Student: Which residue stands out at this site on the target, the virion protein?

Tutor: A leucine in one of its strands. The small starting binder hydrogen bonds to its backbone and also packs against its side chain. All the structures and binding outcomes we discuss are computed, and none has been measured.

Student: Here is the target: MADLPLSYFQLDGTYRGIVPDTFDPGLGPDYYNVWCDVTLTLRVEGGPKDRALELRLTGLTPPQTVLFVPVNARIETGVLRIPRQPAPAGETPTAGQLAEQEAATGVRMLAKSTALGLDAGKLLCDVKFGLAKIQGEQWRFGDFTFECPTVETYDPDNPVMIDLTTVPRYTAAS

And here is the starting binder: GYKYGIDKQVLPLIDGYLIVKVTVYSEDDPDDERIYYILAWYNTSYKEIKKALKDVLGNDVEIKD

How do they fit together?

Tutor: The binder's third strand pairs with a target strand, with backbone hydrogen bonds from binder Y37 to target T65 and L67, that leucine, and from binder L39 to target L67 and V69. The binder's helix and loops add contacts around this pairing.

Student: The first variant is G16L/A52F. Binder G16, in a loop, has no steady target contact, and binder A52, in the helix, grazes the target's A52, L67 and V69. Is this a better binder than the start?

Tutor: No, it is predicted to be far poorer, with no reliable bound arrangement. Phenylalanine may crowd the interface, or leucine may distort the loop, but this pair cannot separate the two. The start remains the running best.

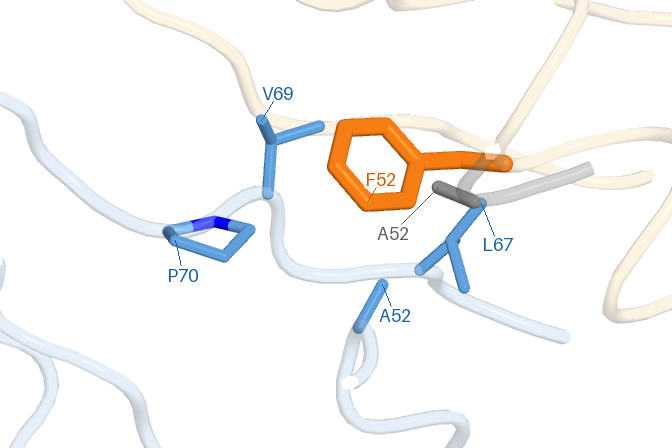
Binder A52F near target A52, L67, V69 and P70, with the old side chain gray, the new one orange and target residues blue. The close-ups each come from a single predicted structure, whose polar contacts are dashed; a bond that most other predictions lack is treated as absent in the text.

Student: Binder W41, in the third strand, packs against target V71, I82, V107 and R108. Does W41M reduce affinity?

Tutor: No, predicted affinity increases, and this becomes the running best. Methionine keeps only V71 and I82. Elsewhere, binder D15 gains packing on target R108 and binder N43 on target I82, while binder Y42 loses its hydrogen bond to the target's P83 backbone. A slimmer, flexible hydrophobic side chain may let its neighbours settle better.

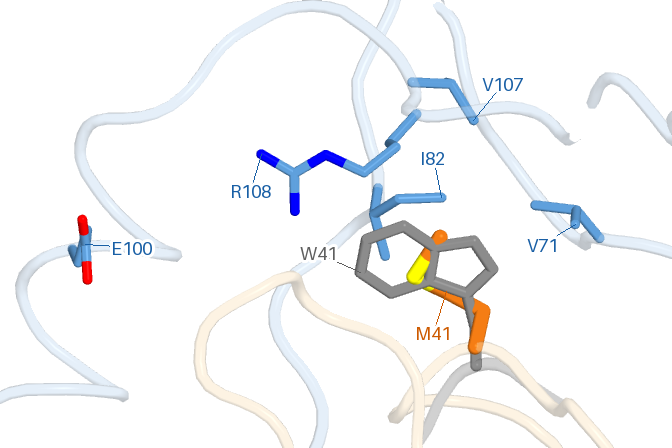
Binder W41M with target V71, I82, V107 and R108.

Student: Next door, binder A40 rests against target V69. Is binding lost with A40L?

Tutor: Yes, predicted binding declines sharply, and the model finds no convincing placement. Alanine already reaches that valine, so leucine probably has too little room and pushes the paired strands apart. We keep alanine.

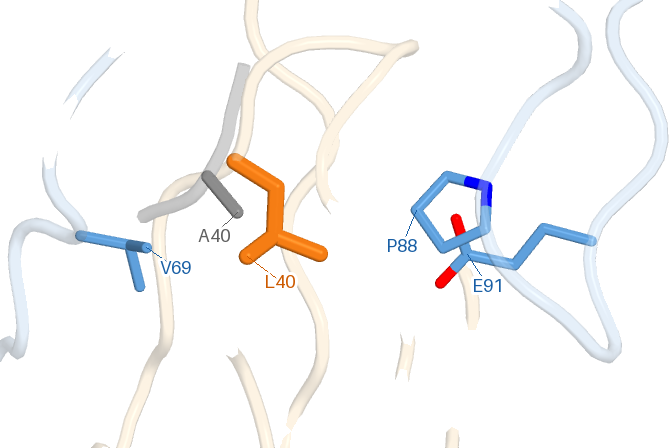
Binder A40L with target V69, P88 and E91.

Student: Binder I14 sits in a loop, without a steady target contact. What's the verdict on I14F?

Tutor: Neutral, with predicted binding about unchanged. The ring only brushes target R108, apparently burying too little surface to help. The running best stands.

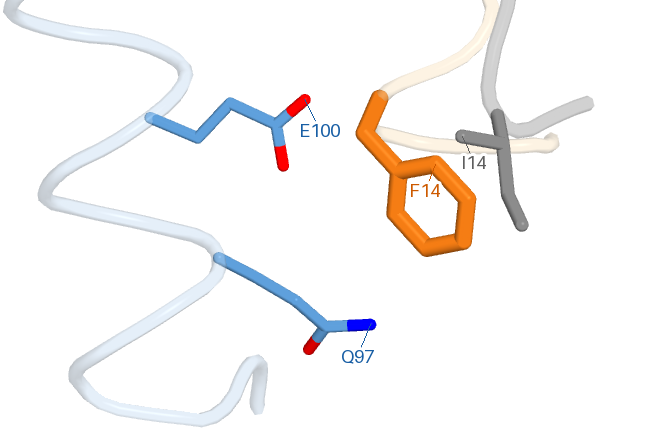
Binder I14F near target Q97 and E100.

Student: Binder N43, in the loop after the third strand, hydrogen bonds to the backbone of target N72 and packs on I82 and Q85. Does N43D beat the running best?

Tutor: No, it is a much poorer binder in the prediction, with no dependable docked structure. Aspartate has nearly the same shape, but it is charged and its side chain cannot donate a hydrogen bond. Losing that donor, or putting charge against I82, could explain the drop. Asparagine stays.

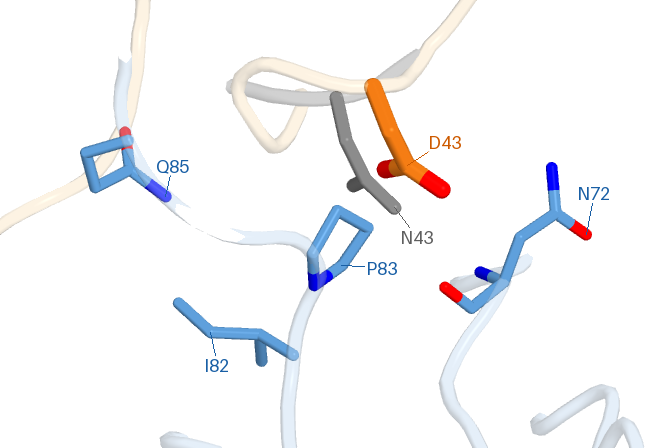
Binder N43D with target N72, I82, P83 and Q85.

Student: Binder L39 makes those backbone bonds to target L67 and V69, and packs on L6 and F68. Does L39V lower affinity?

Tutor: No, computed affinity rises, so L39V joins W41M in the running best. Valine keeps those contacts and adds target V66. Its branching close to the backbone favors strand geometry, which may steady the pairing while still suiting this hydrophobic patch.

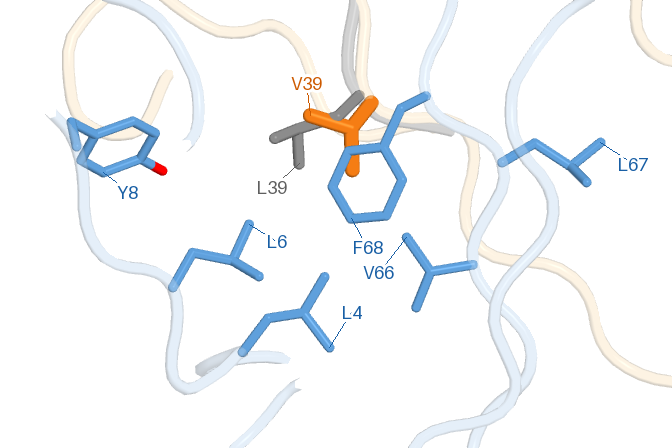
Binder L39V with target L6, V66, L67 and F68.

Student: Binder G16 now lightly touches target R108. Is binding lost with G16A alone?

Tutor: Yes, a large decline is predicted, so glycine stays. Alanine has no steady target contact, and binder D15 and V39 lose their packing on target R108 and L6, respectively. The loop may need a backbone shape that glycine adopts most easily. That would fit G16L/A52F too, leaving the effect of A52F unknown.

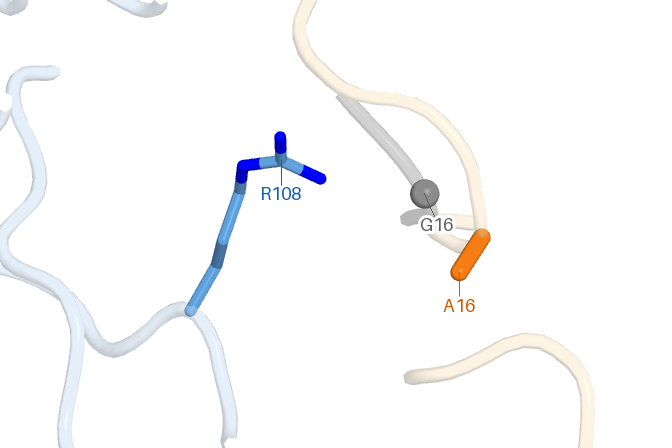
Binder G16A beside target R108.

Student: In the helix, binder D55 packs against target R51. What's the verdict on D55Q?

Tutor: Neutral, as modelled binding hardly moves. Glutamine still packs on R51 and adds packing and a backbone hydrogen bond with the target's A52, while binder V39 loses target L6. The new contacts may merely offset giving up a negative charge near arginine. It is not carried forward.

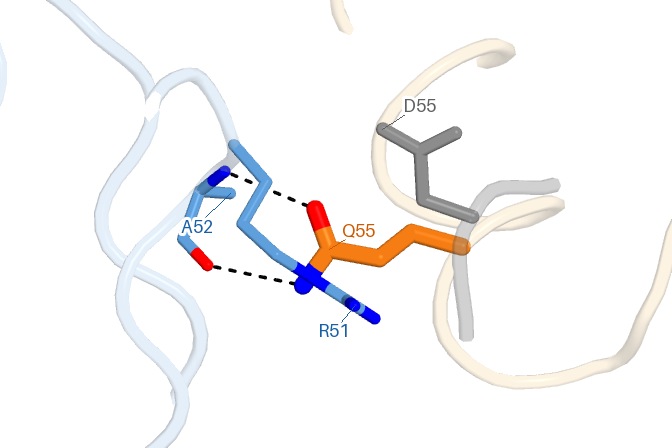
Binder D55Q with target R51 and A52.

Student: Now V10Y/I14Q. Binder V10, in the first strand, has no steady target contact, and binder I14 now grazes target A2. Is this version better than the running best?

Tutor: Yes, it is predicted to bind better, and both substitutions are kept. Y10 has no steady contact either, but Q14 packs on target D3 and L4 and hydrogen bonds to the L4 backbone. Binder D15 gains a hydrogen bond to target Y8, and binder Y37 packs on target M1, while the D15 packing on R108 and V39 packing on L6 disappear. Glutamine's amide plausibly anchors the target's N-terminal stretch as isoleucine and phenylalanine cannot, but neither substitution is tested alone, so the credit belongs to the pair.

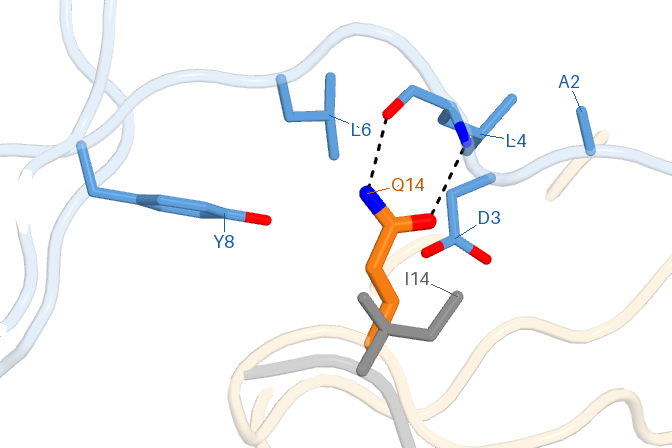
Binder I14Q with target A2, D3, L4 and Y8.

Student: Binder D65, the last residue, makes no steady contact with the target. Does D65Q reduce affinity?

Tutor: No, predicted affinity seems steady. Glutamine makes no such contact either, so the charge at this end probably matters little. The running best is unchanged.

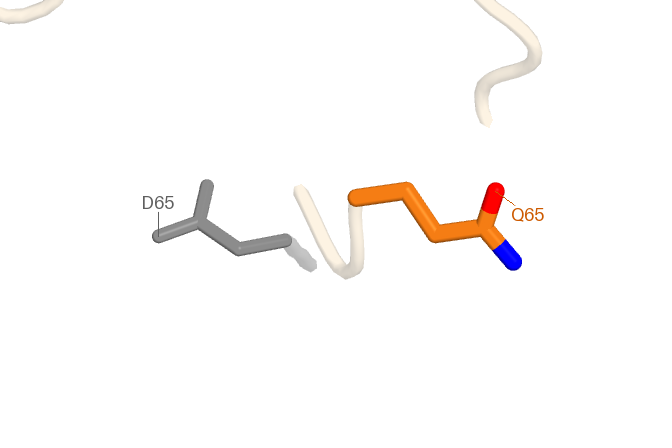
Binder D65Q, with no target residue near enough to draw.

Student: Binder E48, in the helix, hydrogen bonds to target N72. Is binding lost with E48Q?

Tutor: No, it is preserved in the prediction, and so is that hydrogen bond. The contact seems to need a polar group more than a charge. With nothing gained, glutamate stays.

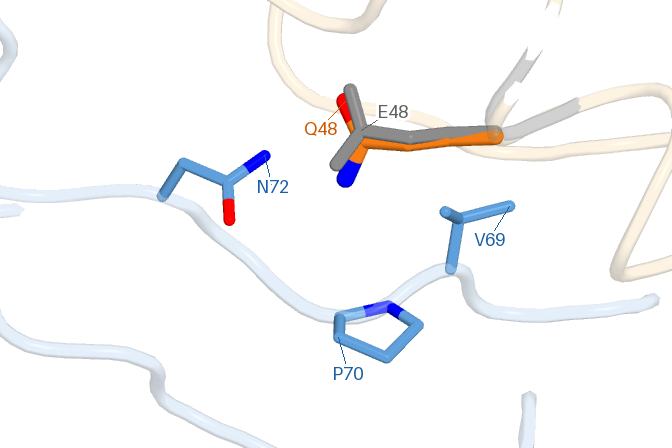
Binder E48Q with target V69, P70 and N72.

Student: Binder L13, in a loop, packs on target P93. What's the verdict on L13F?

Tutor: Neutral, with expected binding much the same. Phenylalanine gives up P93 and just skims target E91, which suggests the proline contact contributes little. Leucine stays.

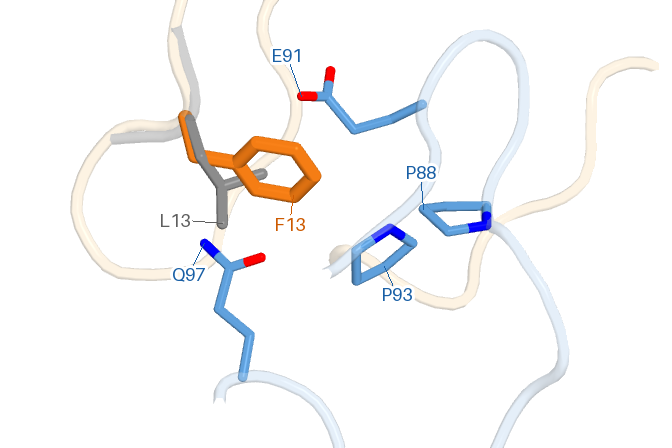
Binder L13F near target E91, P93 and Q97.

Student: V20Y/D65Q changes a residue in the binder's second strand along with its last one, and neither has a steady target contact. Is it better than the running best?

Tutor: No, it is predicted to be poorer, so it is dropped. Y20 grazes target A89, Q65 still has no steady contact, and binder N43 loses its packing on target Q85. Since D65Q alone is neutral, V20Y is the likely cause. Its bulk may disturb the binder's own packing, though the contacts do not establish that.

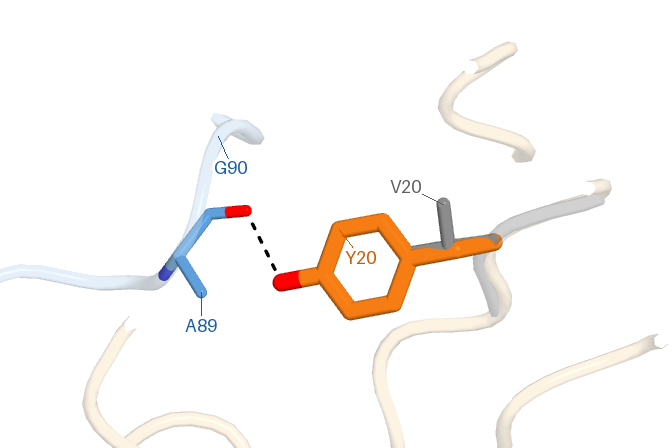
Binder V20Y near target A89 and G90.

Student: Binder I35, in the third strand, makes only glancing contact with target Q64 and T65. Does I35E reduce affinity?

Tutor: No, computed affinity holds about level. Glutamate touches the same residues just as lightly, so this position probably lies at the rim, where water can accommodate a charge. The running best stands.

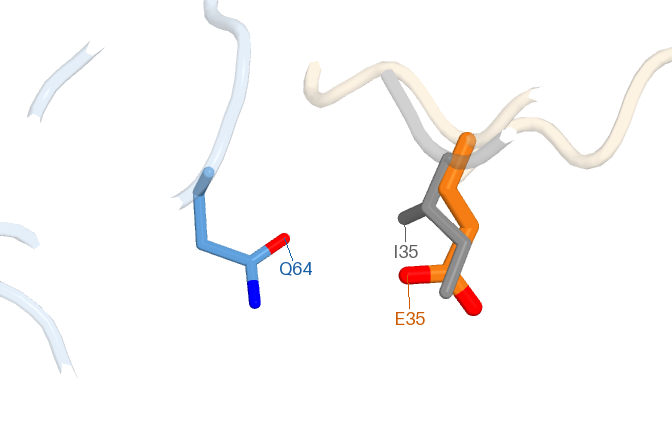
Binder I35E beside target Q64.

Student: Back to binder L13, which packs on target P93. Is binding lost with L13I?

Tutor: No, the prediction has it preserved. Isoleucine leaves P93 and brushes target E91 and Q97. Moving the branch point seems to make little difference, and leucine is retained.

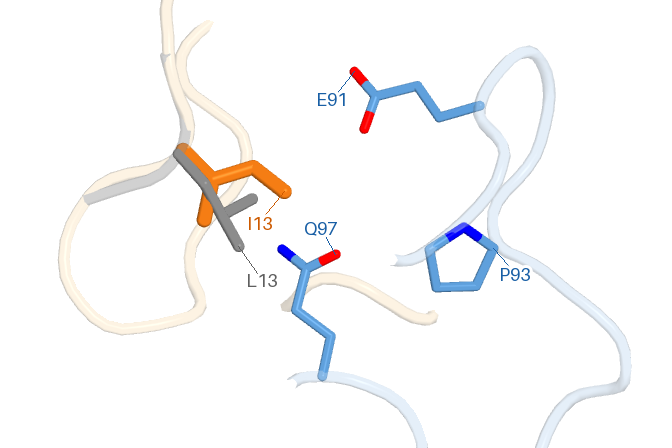
Binder L13I near target E91, P93 and Q97.

Student: And the verdict on L13Q, which puts a polar side chain in place of that leucine against P93?

Tutor: Neutral again, with no clear change in predicted binding, so it is not kept. Glutamine has no steady target contact, though binder D15 regains packing on target R108. With aromatic, branched and polar replacements all tolerated, this position looks peripheral.

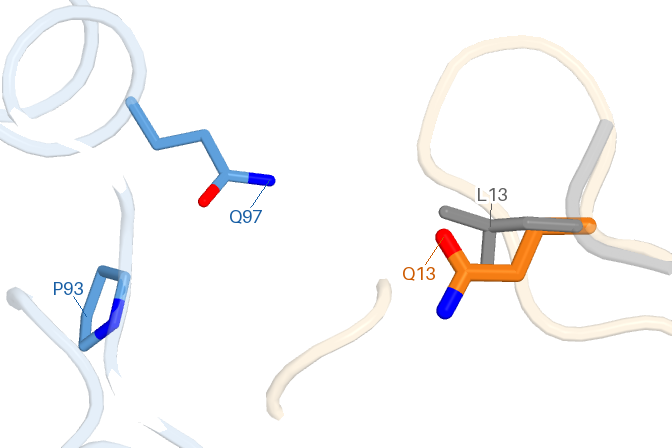
Binder L13Q near target P93 and Q97.

Student: Which design is best overall?

Tutor: The one carrying V10Y/I14Q/L39V/W41M. It is predicted to bind far better than the start, with a confidently modelled interface. Its sequence is: GYKYGIDKQYLPLQDGYLIVKVTVYSEDDPDDERIYYIVAMYNTSYKEIKKALKDVLGNDVEIKD

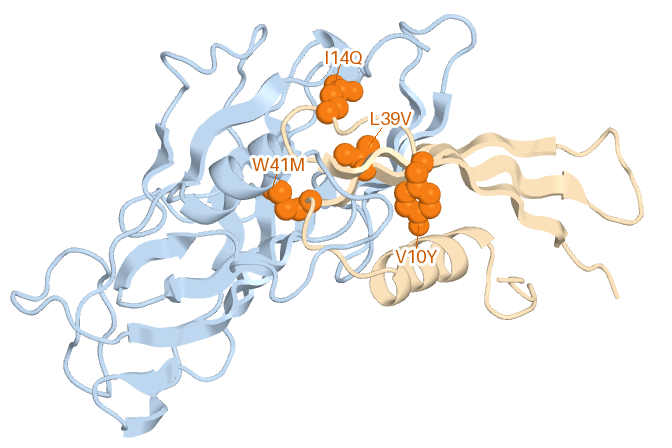
The whole final complex, with the target pale blue, the binder pale orange and the side chains that differ from the start as orange spheres.

Student: So what does this target want from a binder?

Tutor: The predictions favor a strand that pairs, through binder Y37 and V39, with the backbone of target T65, L67 and V69, and carries modestly sized hydrophobic side chains. That means valine at binder position 39 against target V66 and F68, alanine at 40 against V69, and methionine at 41 against V71 and I82.

Around that strand, they favor polar contacts: binder N43 to the target's N72 backbone, glutamate or glutamine at 48 to the same residue, and binder Q14, in company with Y10, to the target's L4 backbone. Binder D15 and Y17 engage target Y8 and R108, and glycine is preferred between them.

They argue against enlarging binder G16 or A40, against aspartate at 43, and probably against tyrosine at 20. Binder positions 13, 35, 55 and 65 tolerate the substitutions tried, with no predicted gain.